# Fitting a nanobody to an archaeal aspartic protease

How do you cover a surface where oily side chains sit right beside charged ones? Burying the oily groups can pay, but taking water away from a charge costs energy unless something replaces it. Our target, a Clan AA aspartic protease from Archaea, poses this problem with a proline, a valine and a phenylalanine close to acidic and basic residues.

Here is the target sequence, possibly a single domain of the protein: MNPYFLDDIPVLEVIIKNPVMNKVFPSEGTVIAILDTGFEGFLLIPEDVFKQLSFDELSLEQRELILANSLSIRSTGTFGEVVIPSLKNRFDGFIETIKGIEEIVVGTELIEKLRLTLDYCTRRIEVKSCKEV

And here is our starting nanobody: QVQLQESGGGLVQPGGSLRLSCIASGRLEDIYYIGWFRQVPGKERTFVSGISWSNDPLYYVNSVKGRFTISRDRAKNTVYLQMNSLKPEDTAVYYCAAQDDDDEEWYWGQGTQVTVSS

We number each chain sequentially, without an antibody numbering scheme. All the structures are models, and every effect on binding is an estimate that no experiment has checked.

At the outset, the binder's framework lies against target V20, M21 and residues 56 to 59. Its CDR2 loop meets target F79 and D92, while CDR1 and CDR3 reach toward P19, E81 and R90. Each mutant is built on the best design so far and compared with it.

## S52L

We begin in CDR2, where binder S52 hydrogen-bonds to target D92, and put in leucine. The binder is now predicted to bind more readily, so we keep S52L.

Leucine packs against D92, as does binder Y32, while binder N55 loses its hydrogen bond to that aspartate. Small polar groups can bond to water about as well as to a partner protein, so filling the space may be worth more here.

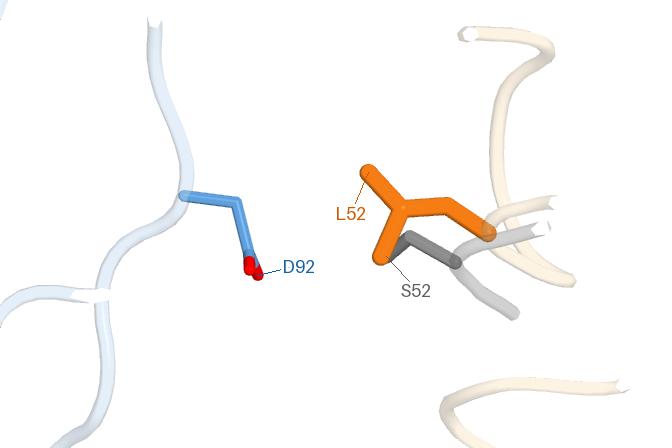
S52L beside target D92, with the old side chain in gray, the new one in orange and target residues in blue. Throughout, dashed lines are the polar contacts of just the one model drawn; some don't hold up in repeat predictions, and the text doesn't count them.

## Y59G and D101H

Binder Y59, at the end of CDR2, rests on target F79, and the backbone of D101 in CDR3 hydrogen-bonds to target R90. With glycine and histidine in their places, the mutant underperforms the best design so far by a wide predicted margin. We leave it behind.

Glycine makes no lasting contact, histidine only grazes R90, and framework N62 loses its bonds to the backbone of target D56 and E57. Removing the ring probably loosens this side of the interface, though histidine may share the blame.

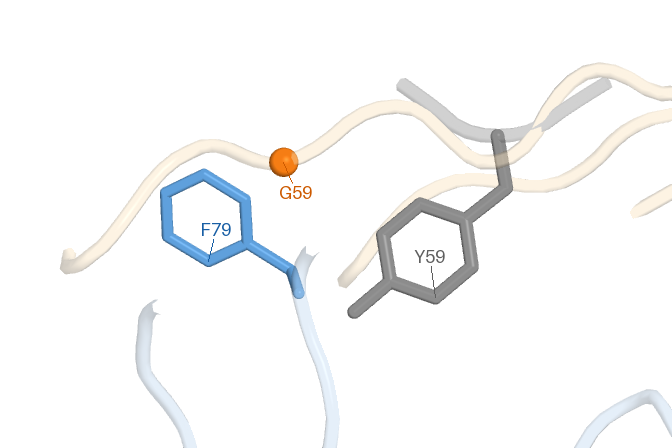
Y59G near target F79, with the old binder laid onto the new pose.

## Y33S, E104D and W106Y

In CDR1, Y33 touches target P19 and hydrogen-bonds to E81 and D92. In CDR3, E104 forms a salt bridge with target K17 and leans on R90, while W106 brushes P19. After these three replacements, predicted binding is reduced, and we keep none.

D104 holds the salt bridge and reaches target N22, and Y106 bonds to the backbone of V20. But S33 hardly reaches P19, and binder Y32 and L52 come off D92. The gains in CDR3 seemingly fail to cover those losses.

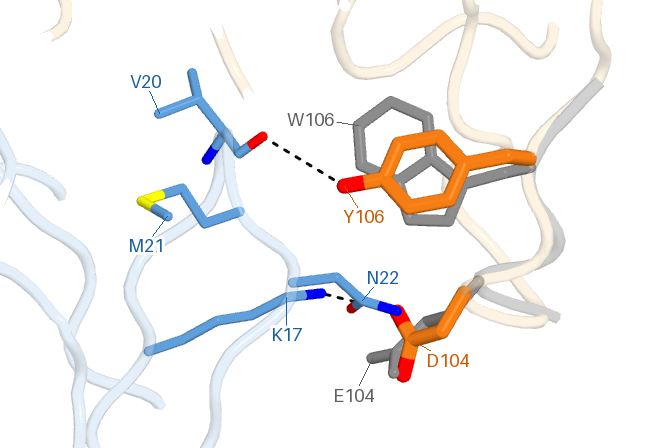
E104D and W106Y with target K17, V20, M21 and N22, the old binder laid onto the new pose.

## Y32K, Y33L and P57A

Both CDR1 tyrosines hydrogen-bond to target D92, with Y32 also against R90 and Y33 against P19 and E81. P57 in CDR2 sits on target F79. Carrying lysine, leucine and alanine instead, the binder is expected to bind more readily, and all three go forward.

K32 lies against P19 and forms salt bridges with E81 and D92. L33 covers target V20, and A57 still meets F79. A plausible reading is a division of labor, with a cation for the acids and a hydrocarbon for the valine, but no replacement is tested alone.

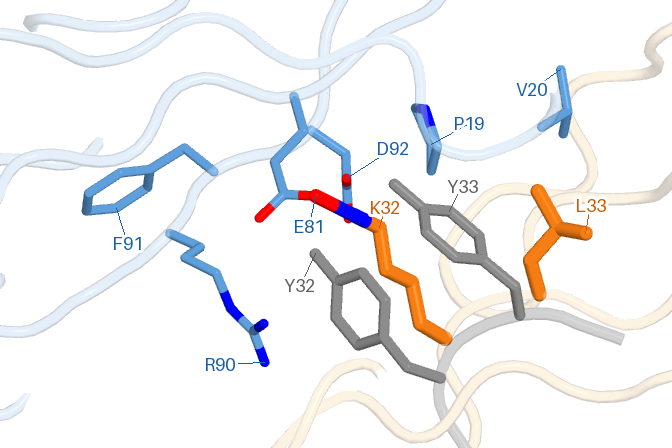
Y32K and Y33L among target P19, V20, E81, R90, F91 and D92.

## Y59D

Binder Y59 now spans target V20, L58 and F79 and hydrogen-bonds to the F79 backbone. With aspartate there, the modelled mutant underperforms the best design so far, so tyrosine stays.

D59 still touches L58 and finds hydrogen bonds to target S59 and T78, but it gives up V20 and F79. Those bonds probably cannot repay the cost of putting a charge beside a greasy patch.

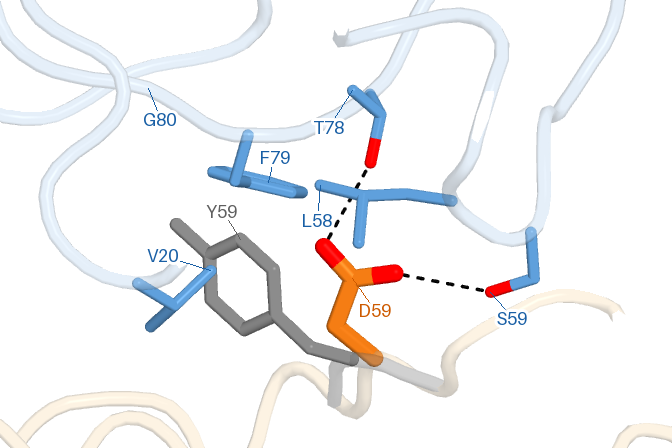
Y59D with target V20, L58, S59, T78, F79 and G80.

## W53V and D101I

W53 in CDR2 has no stable contact with the target, whereas D101 holds target R90 through a salt bridge and a backbone hydrogen bond. Binding after W53V and D101I is predicted to improve, and we adopt both.

Yet V53 makes no steady contact either, and I101 only skims R90. The gains lie elsewhere: binder L33 reaches target P19, and binder S54 bonds to D92. The loops may settle differently, but the contacts at the replaced positions do not explain this result.

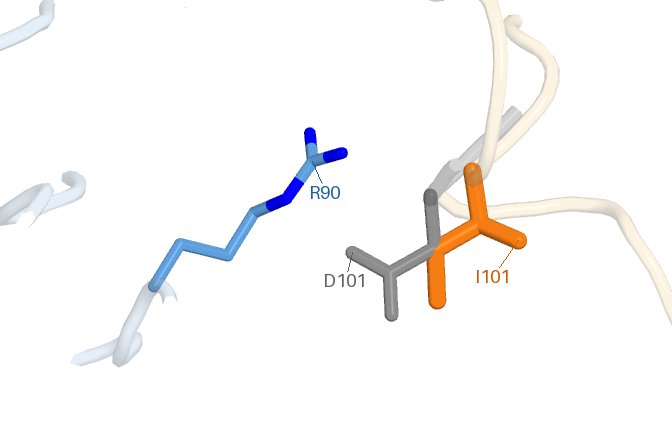
D101I next to target R90.

## L33S

Binder L33 covers target P19 and V20, at the start of a short helix. With serine here, the binder is predicted to bind less readily, and we retain leucine.

Serine scarcely touches V20, and nothing else takes up the slack. In this setting, the leucine's nonpolar packing seems to be worth having.

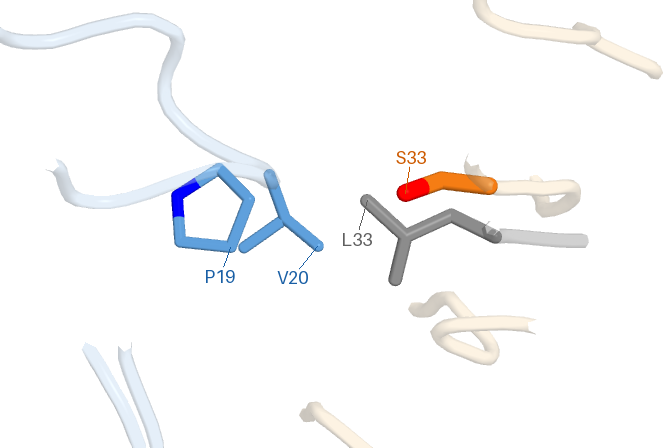
L33S facing target P19 and V20.

## W106K

At the end of CDR3, W106 makes only a glancing contact with target P19. The lysine mutant roughly matches the best design so far in the prediction, and we do not take it up.

K106 has no steady partner, and binder D103 takes over from E104 in pairing with target K17. Apparently the tryptophan contributes little in this pose, and either acid can serve.

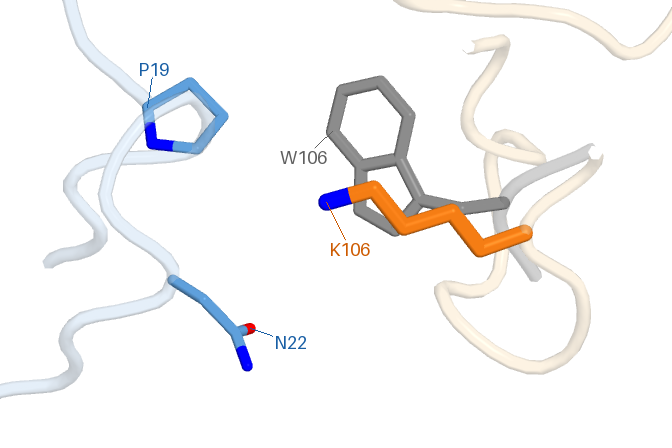
W106K near target P19 and N22.

## K32R and D102R

Binder K32 pairs with target E81, though it also sits near the positive R90. D102 in CDR3 has no regular contact. With both turned to arginine, computed binding is essentially unchanged, so the design stays as it is.

R32 bridges E81 and D92 but remains close to R90, which R102 just brushes. Either cation seems acceptable at position 32.

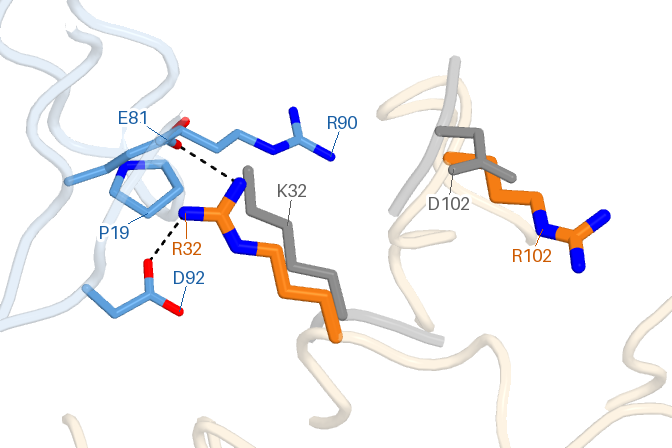
K32R and D102R with target P19, E81, R90 and D92.

## K32D, Q99E and E104T

Now we replace the binder's partners for target E81 and K17, which are K32 and E104, together with Q99, a CDR3 residue that grazes P19. The binder is predicted to bind far less readily, and we discard the set.

D32 faces the like charges of E81 and D92, and binder L33 slips off P19. E99 still only grazes the proline. T104 loses contact, but binder D103 picks up K17, which leaves the charge reversal at 32 as the leading suspect.

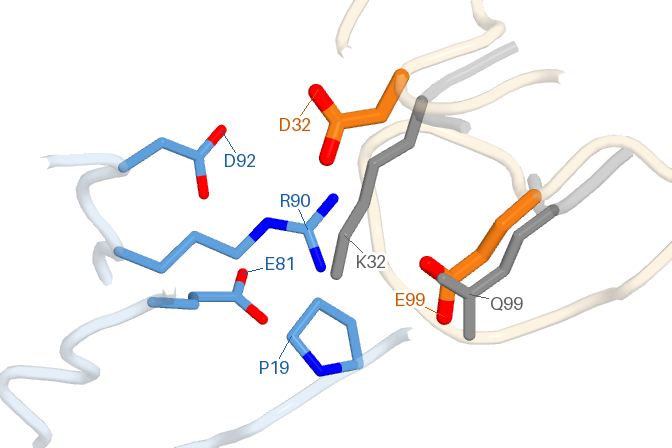
K32D and Q99E with target P19, E81, R90 and D92.

## K32R, S54N and Y59T

Here we change K32, the partner of target E81; S54, which hydrogen-bonds to D92; and Y59, which covers V20, L58 and F79. The predicted standing is about level with the best design so far, which we keep.

R32 pairs with both acids, N54 lets go, and T59 retains only L58. Meanwhile binder L52 reaches F79, and Y60 engages target S59. So tyrosine 59 can be spared in this combination, perhaps because threonine is uncharged and other contacts compensate.

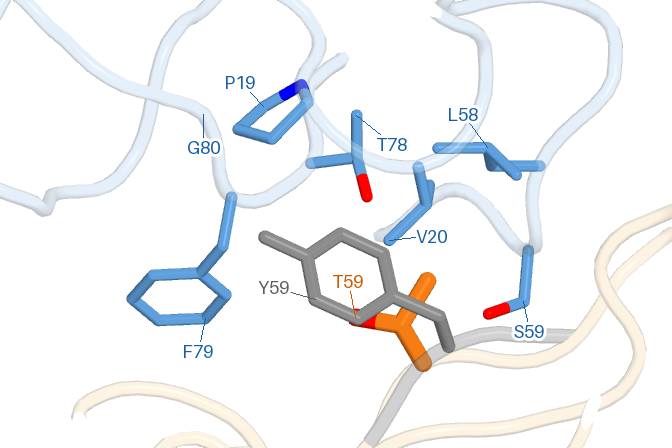
Y59T with target P19, V20, L58, S59, T78, F79 and G80.

## L33S, N55I and E104D

Binder L33 sits on target P19 and V20, N55 in CDR2 just reaches F79, and E104 pairs with K17 while lying near the acidic E81. After these replacements, modelled binding improves, and we carry all three forward.

I55 packs against F79 and D92. The shorter D104 keeps K17 without crowding E81. S33 makes little contact, but binder L52 now covers P19, and Q99 bonds to its backbone. Recall that L33S alone is unfavorable in the models. Its companions probably outweigh that cost, or the smaller side chain lets its neighbors close in.

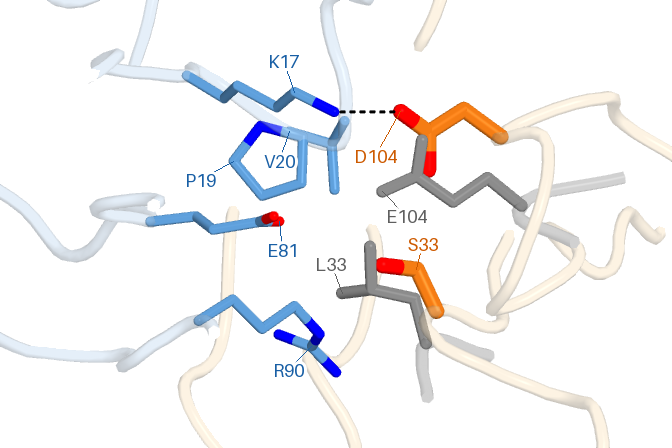
E104D and L33S with target K17, P19, V20, E81 and R90.

## S33Y, S54D and I101V

Binder S33 lightly touches target P19 and V20, S54 hydrogen-bonds to D92, and I101 skims R90. With tyrosine, aspartate and valine, the binder is expected to bind much less readily, so we pass on them.

Y33 covers P19 and V20 and bonds to D92, but binder L52 loses P19 and I55 loses D92. D54 puts an acid beside D92, and V101 has no steady contact. Repulsion and crowding are both plausible causes.

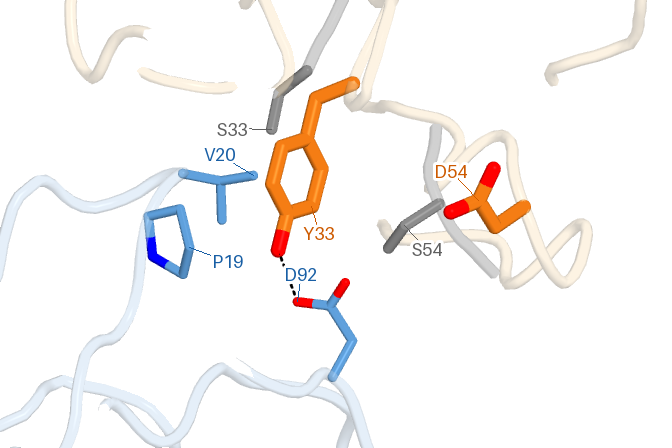
S33Y and S54D with target P19, V20 and D92.

## S33Y, L52V and A57G

This mutant enlarges S33, beside target P19 and V20. It also trims L52, which lies on P19 and D92, and A57, which lies on F79. In the prediction it falls far short of the best design so far and is dropped.

Y33 takes P19 and hydrogen-bonds to E81 and D92. However, V52 reaches only D92, G57 barely meets F79, and binder Q99 loses its bonds to target P19 and N22. The ring's gains apparently do not make up for thinner packing and the loss of those bonds.

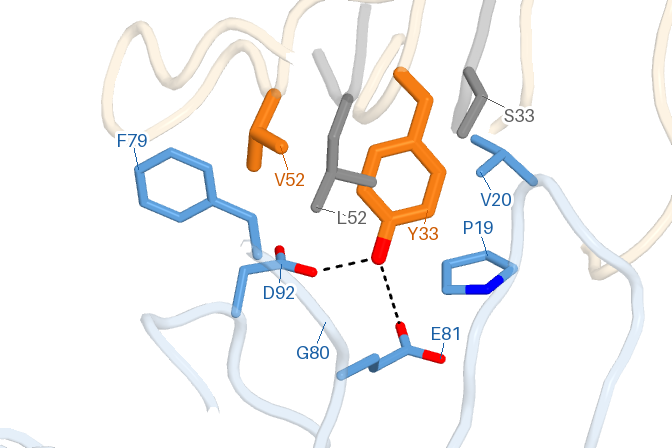
S33Y and L52V with target P19, V20, F79, G80, E81 and D92.

## L52Y

Binder L52 fits between target P19 and D92, and we replace it with tyrosine. Predicted binding drops sharply, so leucine remains.

Y52 looks well connected, packing against P19, E81 and D92 and hydrogen-bonding to E81, R90 and D92. Binder W106 loses a bond to target N22, but the contacts hardly explain so large a fall. The ring may be too bulky, or may strip water from the charges.

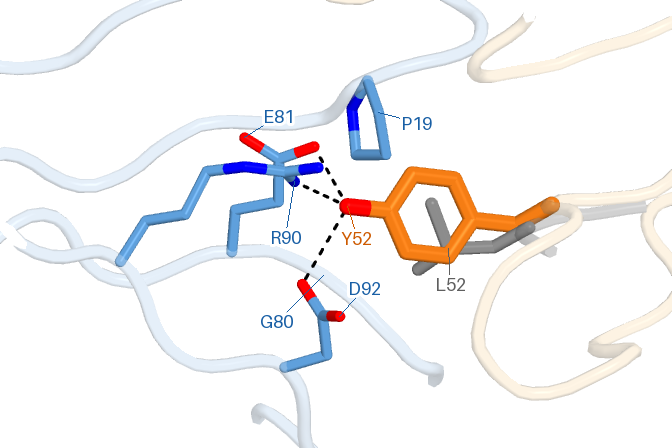
L52Y among target P19, G80, E81, R90 and D92.

## K32Y, S54H and A57M

Binder K32 pairs with target E81, S54 bonds to D92, and A57 rests on F79. Given these bulkier side chains, the binder is predicted to bind far less readily, and we keep the previous design.

Y32 trades the salt bridge for hydrogen bonds to E81 and D92, while H54 and M57 keep their predecessors' partners. Around them, binder L52 loses D92, I55 loses F79, and Q99 releases the P19 backbone. Added bulk may pry the loops away, and the missing charge may also matter.

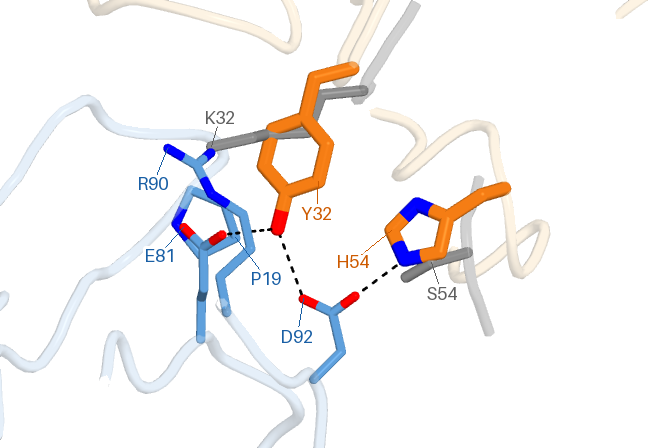
K32Y and S54H with target P19, E81, R90 and D92.

## What this target wants

The best design overall emerges from the L33S, N55I and E104D mutant. It is predicted to bind far better than the start, with a confidently modelled interface, and carries Y32K, Y33S, S52L, W53V, N55I, P57A, D101I and E104D.

Its sequence is: QVQLQESGGGLVQPGGSLRLSCIASGRLEDIKSIGWFRQVPGKERTFVSGILVSIDALYYVNSVKGRFTISRDRAKNTVYLQMNSLKPEDTAVYYCAAQDIDDDEWYWGQGTQVTVSS

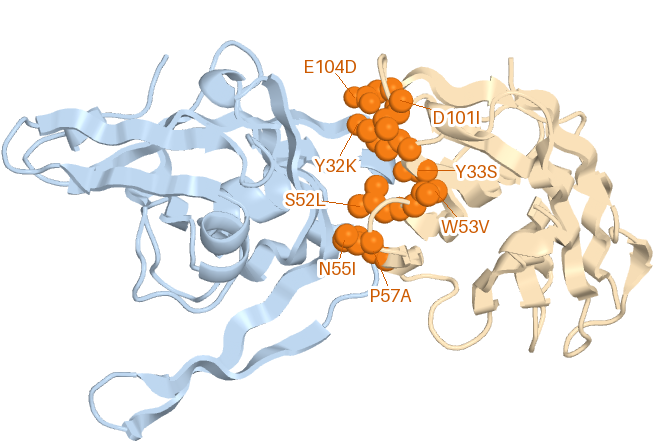
The whole final complex, with the target in pale blue, the binder in pale orange and side chains that differ from the start as orange spheres.

The predictions favor compact nonpolar side chains in CDR2: leucine at 52 against target P19 and D92, with isoleucine at 55 and alanine at 57 on F79. Binder F47 and Y59 cover the patch around target V20 and L58, although threonine at 59 is tolerated in one combination. Framework Y60 and N62, never varied, hold the target backbone from D56 to S59.

Around that packing, the models favor a cation at binder 32 for target E81, a CDR3 acid for K17, and a small hydrogen-bonding residue at 54 for D92. Position 33 depends on its neighbors, while 106 shows some tolerance.

They disfavor tyrosine at 52 and aspartate at 59. With less certainty, since these come in combinations, they also disfavor acids at 32 or 54, glycine at 57 or 59, and a return to tyrosine in CDR1. On this surface, extra hydrogen bonds are a poor guide to predicted binding, and snug packing with well-matched charges appears to count for more.